The binder covers a face of UPF0311 protein JO391_00350, from Alphaproteobacteria, where strands and nearby loops present hydrophobic side chains among several arginines. It is a 79-residue minibinder that lays two helices across this surface. Every structure and binding effect described here comes from computation, not measurement.

Target sequence: MTHFAEFRVQVGSPVILGNDGFGEARIVPILGGTVSGPGLVGTILPGGADEQRIRADGLTRIHARYVIRAEDGALIRVDSQGLRHAAPEVMAALMRGERVDPALVYFRTVIRFETAAAAHEALNRSLFLSEGQREPEAVVLRLTRF

Starting binder: SAENERTSFELLEGFLEFSQELSDYVKAMEPENFDEFMEIVRGILVEFYEVVNGRPATPAFLAHLDENLDRVTELHNAN

The two are predicted to dock like this:
Amino acid sequence: MTHFAEFRVQVGSPVILGNDGFGEARIVPILGGTVSGPGLVGTILPGGADEQRIRADGLTRIHARYVIRAEDGALIRVDSQGLRHAAPEVMAALMRGERVDPALVYFRTVIRFETAAAAHEALNRSLFLSEGQREPEAVVLRLTRF
Amino acid sequence: SAENERTSFELLEGFLEFSQELSDYVKAMEPENFDEFMEIVRGILVEFYEVVNGRPATPAFLAHLDENLDRVTELHNAN
């Protein structure tokens, strides 16, 4: 598998929407971040969000959407969907935004890009797996091309 | 276009190969986590087809998708 890029996604405090019968809904604002790697270098723009759905057993459905400004100025939309799950105590630490041993956490998303920029048009036709790690103020994602 | 259609099918074939390369993660998933993951992946691949091709997923694509997802499920169940 070939490393594509690492995203460091800066996140804010969750907005708790409550349990509507499909699990607890919350929105985690995305405040910015960085993208580094052989496939893409740039910054993550503020204004995105991760819309989460959390089951009683802690299984978290992730749907994050945001924009990257590549170093050449191109704008690239990101759509990231997947799951995060761990044992209850580890999930409690994650919900508090604490760093946990990534070996204790299942955290996978599939990432799709959209861009009008000609220099990056191949991204429109590619999918990526991300392996995620939660840190106190960030989510670190390591992307591999599918 | 025909190229976009072909790319959609090729991406799907790559997903199965990618999952086999990550076989310890696929085989280690709890059944309910695996089911949720596969539901998400299916939705993403359908959406990918629809965005790339500008139309709803065809029966041919959906049948091919489901065949590949069945193969991934067989890999998971084989532990």
């Amino acid at each position: 598998m070939t490393h594509f890029a690492e995203f460091r996604v800066q996140v804010g405090s969750p907005v708790i929407l409550g349990n509507d019968g499909f699990g607890e809904a919350r929105i985690v604002p995305i405040l910015g971040g960085t993208v580094s790697g052989p496939g893409l270098v740039g910054t993550i723009l503020p204004g995105g969000a991760d819309e989460q759905r959390i089951r009683a057993d802690g299984l978290t459905r992730i749907h994050a959407r945001y924009v990257i400004r590549a170093e050449d100025g191109a704008l690239i939309r990101v759509d990231s969907q997947g799951l995060r799950h761990a044992a209850p105590e580890v999930m409690a630490a994650l919900m508090r935004g604490e760093r946990v041993d990534p070996a204790l956490v299942y955290f996978r998303t599939v990432i799709r890009f959209e861009t009008a920029a000609a220099a990056h048009e191949a991204l429109n036709r590619s999918l990526f797996l991300s392996e995620g790690q939660r840190e106190p103020e960030a989510v670190v994602l390591r992307l591999t091309r599918f | 276009s025909a190229e976009n259609e072909r790319t959609s099918f090729e991406l799907l074939e790559g997903f199965l190969e990618f999952s086999q390369e990550l076989s310890d993660y696929v085989k280690a998933m709890e059944p309910e986590n695996f089911d949720e993951f596969m539901e998400i992946v299916r939705g993403i691949l359908v959406e990918f087809y629809e965005v790339v091709n500008g139309r709803p997923a065809t029966p041919a694509f959906l049948a091919h998708l489901d065949e590949n997802l069945d193969r991934v499920t067989e890999l998971h169940n084989a532990n």

The binder's first helix lies against target Met1, Leu127, Leu129 and Phe146, while its second runs from target Arg61 and Leu83 past Val110 to Arg125. Below, mutated residues are always the binder's, and the residues they touch are the target's. Each design is compared with the current lead, initially the starting binder.

## Positions 41 and 48

On the second helix, Val41 has no steady target contact, while Phe48 rests on Arg125 and Leu127. What does V41L+F48A do?

The predicted effect is negative, and no reliable pose emerges. Losing the ring may leave a gap, though either mutation could be responsible.

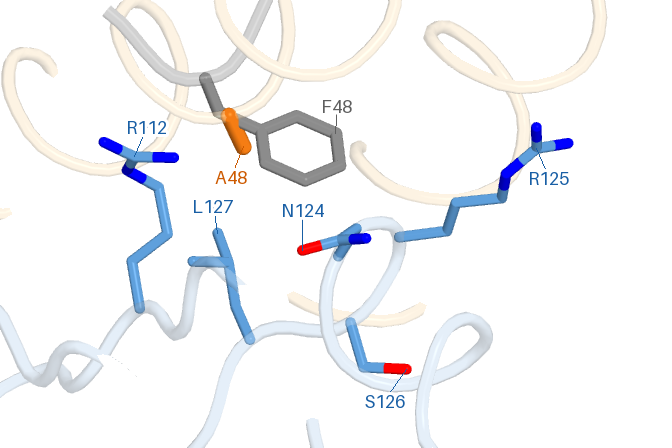
F48A overlaid on the earlier pose near Arg125 and Leu127, with the old side chain gray, the new one orange and target residues blue. Here and below, any dashes link polar atoms that lie close in one sampled model; the text follows the consensus of the predictions, so the two can differ.

## Positions 37 and 52

On the same helix, Phe37 contacts Leu83 and Val52 grazes Asn124. How does F37V+V52Y fare?

It has a negative predicted effect, and the binder cannot be placed with confidence. Valine may be too small at 37, or tyrosine too bulky at 52.

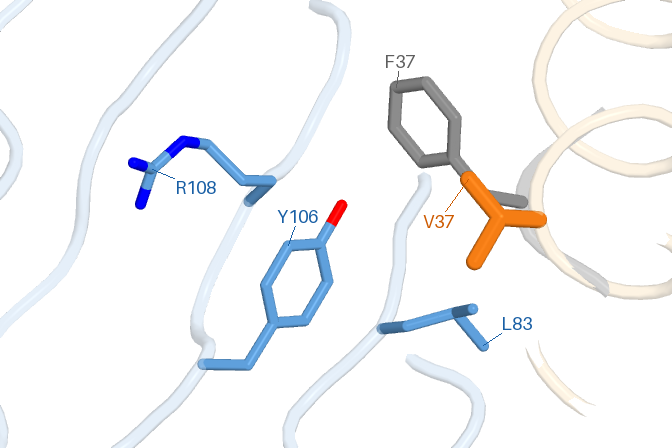
F37V overlaid on the earlier pose, near target Leu83, Tyr106 and Arg108.

## Positions 44 and 48

Ile44 sits on Gln81 and Val110, one turn from where Phe48 meets Arg125 and Leu127. What follows from I44V+F48H?

The predicted effect is positive, making this the current lead. Val44 keeps both partners and adds Leu127. His48 retains the old contacts, adds Arg112 and hydrogen-bonds to the Asn124 backbone. That bond plausibly helps, although the mutations are not separated.

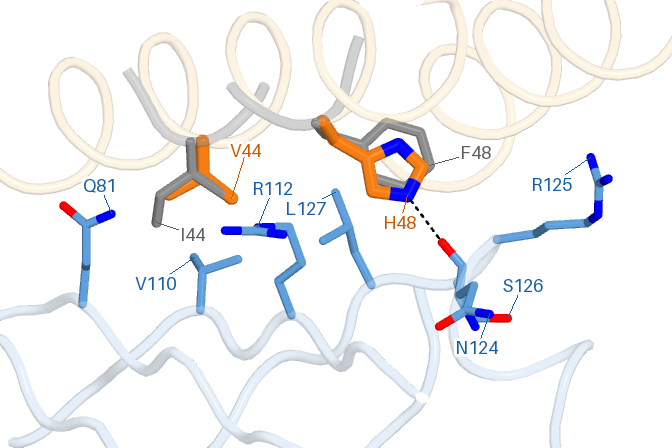
I44V+F48H among target Gln81, Val110, Arg112, Asn124 and Leu127.

## Positions 18 and 33

Phe18, on the first helix, touches Met1, Leu129, Thr144 and Phe146. Asn33, early in the second, hydrogen-bonds to His85 and leans on Tyr106. What about F18L+N33V?

Here the predicted effect is strongly positive, and both mutations carry forward. Leu18 keeps all but Thr144, Val33 nestles against His85 and Tyr106, and binder Glu21 reaches target Met1. Either aliphatic side chain may fit its patch more comfortably.

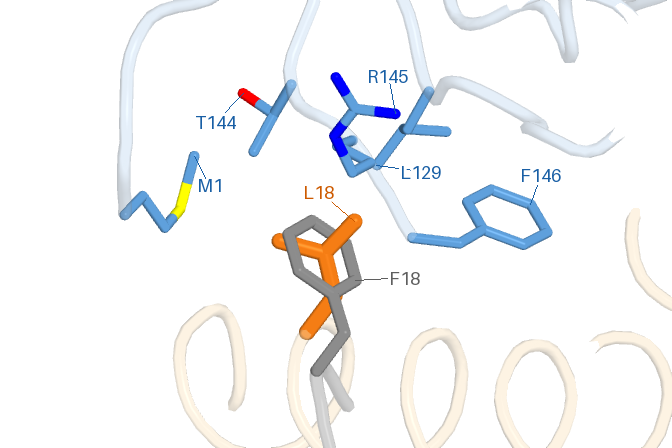
F18L beside target Met1, Leu129, Thr144 and Phe146.

## Positions 15 and 25

Along the first helix, Phe15 meets Phe146, and Tyr25 lies against Tyr106 and Arg108. Does F15I+Y25W help or hurt?

Its predicted effect is strongly negative. Both positions keep their partners and Trp25 adds Leu129, though binder Leu45 loses target Phe146. The contacts do not readily explain so large a drop.

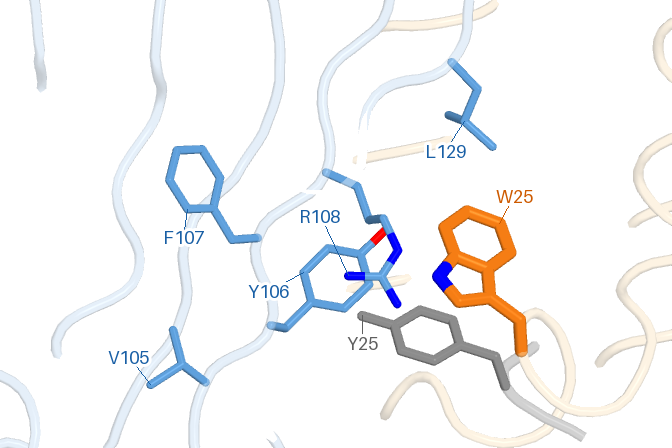
Y25W beside target Tyr106, Arg108 and Leu129.

## Positions 37 and 48

Phe37 now touches Leu83, Arg108, Val110 and Leu129, while His48 bonds to the Asn124 backbone amid Arg112, Arg125 and Leu127. What does F37M+H48Q change?

The predicted effect is about neutral, so the current lead stays. Met37 trades Val110 and Leu129 for Thr109. Gln48 loses Arg125 but keeps the backbone hydrogen bond, suggesting that this bond matters more than a ring.

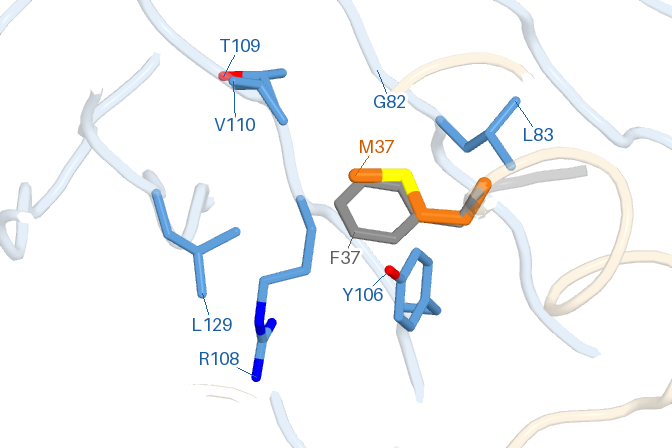
F37M among target Leu83, Arg108, Thr109 and Val110.

## Positions 7 and 37

Thr7, early in the first helix, rests on Arg125, and Phe37 covers the strands around Leu83 and Val110. How does T7Q+F37M compare?

The predicted effect is negative. Gln7 adds a hydrogen bond to Arg125, Met37 sits as in the previous design, and binder Glu21 loses target Met1. The longer glutamine may be the cost, but it is not tested alone.

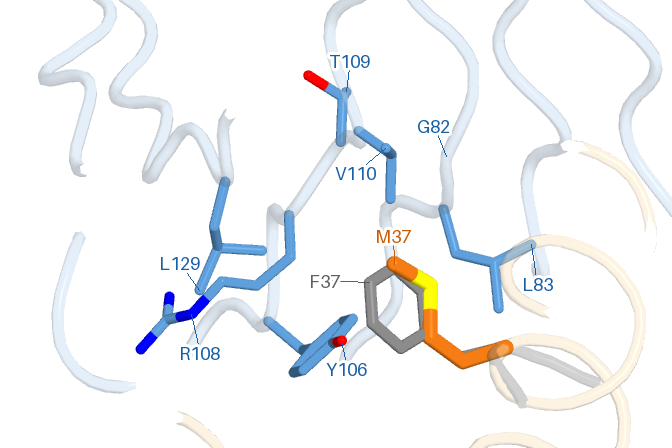
F37M near target Leu83, Arg108 and Leu129.

## Position 11

Leu11, on the first helix, lies against loop residues Ser126 and Leu127. What happens with L11D?

A strongly negative effect is predicted. Asp11 holds no steady contact, and binder Leu18 loses target Met1 and Leu129. A carboxylate is costly to bury against hydrophobic surface, which probably loosens this helix's hold.

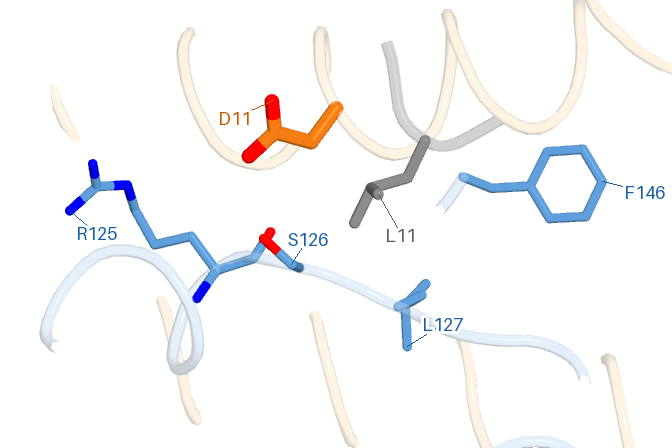
L11D beside target Ser126, Leu127 and Phe146.

## Positions 14 and 48

Gly14, on the first helix, only brushes Phe146, while His48 bonds to the Asn124 backbone. Where does G14I+H48Y land?

The predicted effect is strongly negative, with no dependable pose. Isoleucine may crowd target Phe146, and tyrosine may be too long to reproduce histidine's bond.

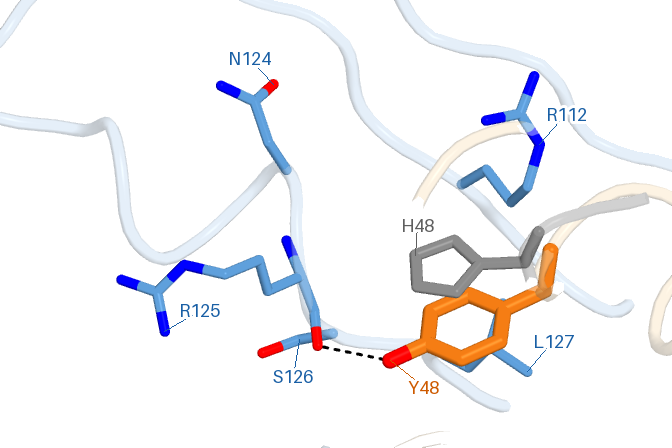
H48Y near target Arg112, Asn124 and Leu127.

## Positions 40 and 47

Midway along the second helix, Ile40 covers Arg61, Gln81, Gly82 and Leu83, while Glu47 skims Gln81 and Arg112. What comes of I40A+E47I?

The pair has a large negative predicted effect and leaves the binder's placement uncertain. Alanine probably empties a central contact, though removing a negative charge near target Arg112 could also matter.

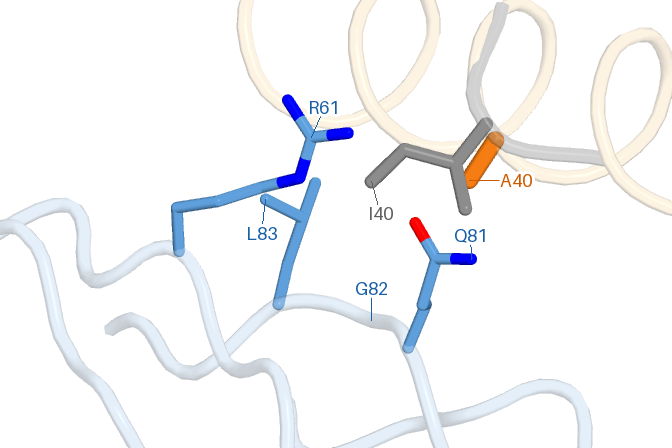
I40A overlaid on the earlier pose, near target Arg61, Gln81, Gly82 and Leu83.

## Position 37

Phe37 sits among Leu83, Arg108, Val110 and Leu129. How does F37W do there?

The predicted effect is roughly neutral, and phenylalanine stays. Trp37 exchanges Leu83 for Thr109 and keeps the rest, so the site seems to accept a bigger ring without rewarding it.

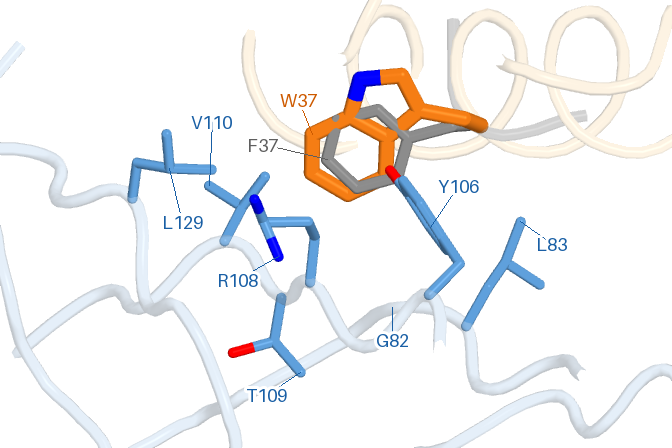
F37W among target Leu83, Arg108, Thr109, Val110 and Leu129.

## Position 25

Tyr25 leans on Tyr106 and Arg108. What does Y25E bring?

The effect is predicted to be positive, and this design becomes the current lead. Glu25 gives up the ring's packing for a salt bridge with Arg108. Pairing with that charge apparently suits the site better than covering it with an aromatic ring.

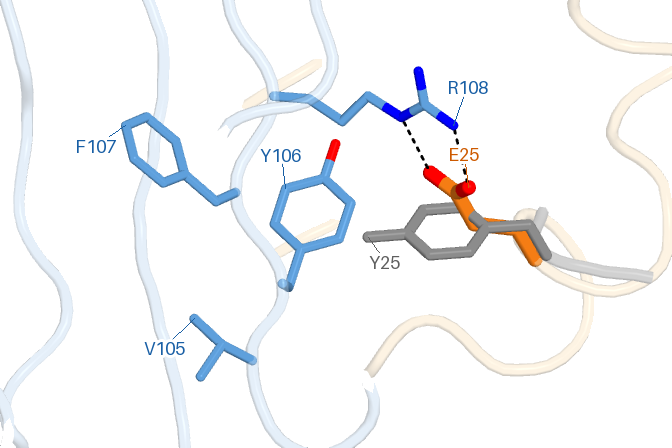
Y25E beside target Tyr106 and Arg108.

## Position 48

His48 touches Arg112, Arg125 and Leu127 and bonds to the Asn124 backbone. What if H48F restores the starting residue?

The predicted effect is strongly negative, and no trustworthy pose remains. Phenylalanine's side chain cannot make the hydrogen bond that histidine and glutamine share, a likely reason. The starting binder does dock with Phe48, so its surroundings may matter too.

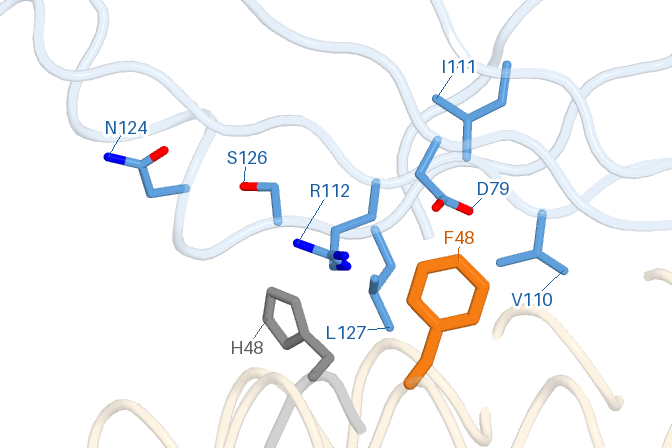
H48F near target Arg112, Asn124 and Leu127.

## Positions 11 and 14

Leu11 now contacts Ser126, Leu127 and Phe146, and Gly14 just reaches Phe146. How does L11T+G14I turn out?

Its predicted effect is negative, and large. Thr11 retains only Leu127, Ile14 presses on Phe146, and binder Leu18 loses target Leu129 and Thr144. Less hydrophobic surface at 11, added bulk at 14, or both may unseat the helix.

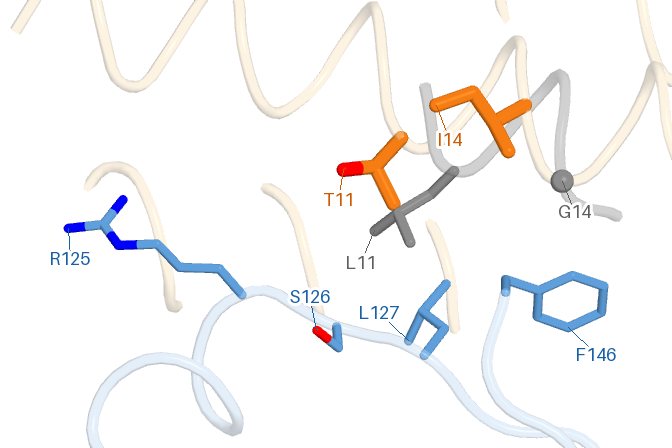
L11T+G14I beside target Ser126, Leu127 and Phe146.

## Position 52

Val52, at the end of the second helix, now rests on Arg125. What is the effect of V52T?

It is predicted to be about neutral, and valine stays. Thr52 leaves Arg125 and only grazes Asn124, suggesting that this edge contact contributes little.

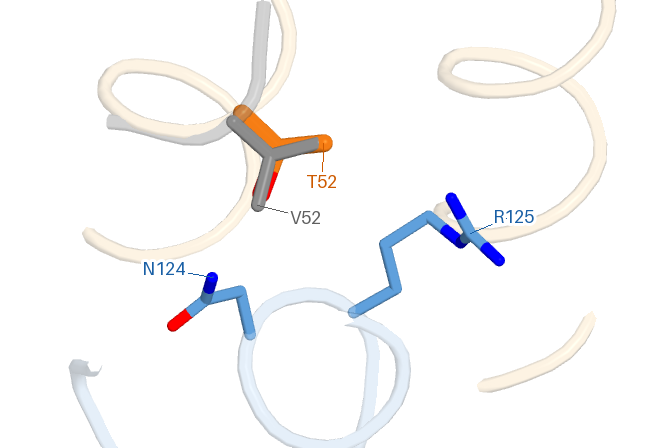
V52T near target Asn124 and Arg125.

## Positions 7 and 51

Thr7 touches Arg125, while Val51, late in the second helix, brushes Arg112. What results from T7N+V51S?

The predicted effect is essentially neutral, leaving the current lead in place. Asn7 hydrogen-bonds to the Arg125 backbone and Ser51 to Arg112, but binder Glu47 loses its salt bridge with target Arg112. These changes may cancel.

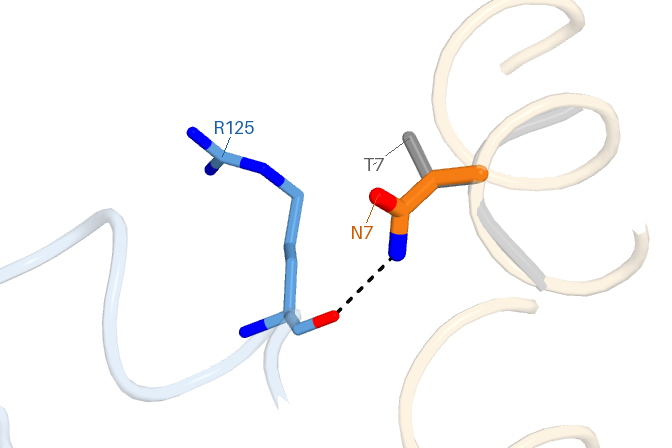
T7N beside target Arg125.

## What the target wants

The best design overall is F18L+Y25E+N33V+I44V+F48H, with a confidently modelled interface and a strongly positive predicted effect relative to the start.

Its sequence: SAENERTSFELLEGFLELSQELSDEVKAMEPEVFDEFMEIVRGVLVEHYEVVNGRPATPAFLAHLDENLDRVTELHNAN

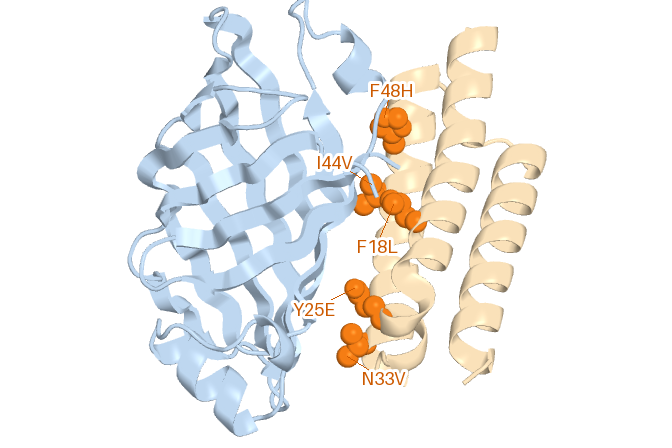
The final complex, with the target pale blue, the binder pale orange and side chains that differ from the start as orange spheres.

On the binder's first helix, the predictions favor hydrophobic Leu11, Phe15 and Leu18 over target Leu127, Leu129 and Phe146, and glutamate at 25 facing target Arg108. On the second, they favor Val33, Ile40 and Val44 against the strands, a large hydrophobic residue at 37, and histidine or perhaps glutamine at 48 to bond with the target's Asn124 backbone. Single mutations support the preferences at 11, 25, 37 and 48, while the others rest on pairs.

The predictions argue against aspartate at 11 and phenylalanine at 48 and, less certainly, against bulk at 14 or small side chains at 37 and 40. New polar groups at edge positions 7, 51 and 52 bring no predicted gain in these designs.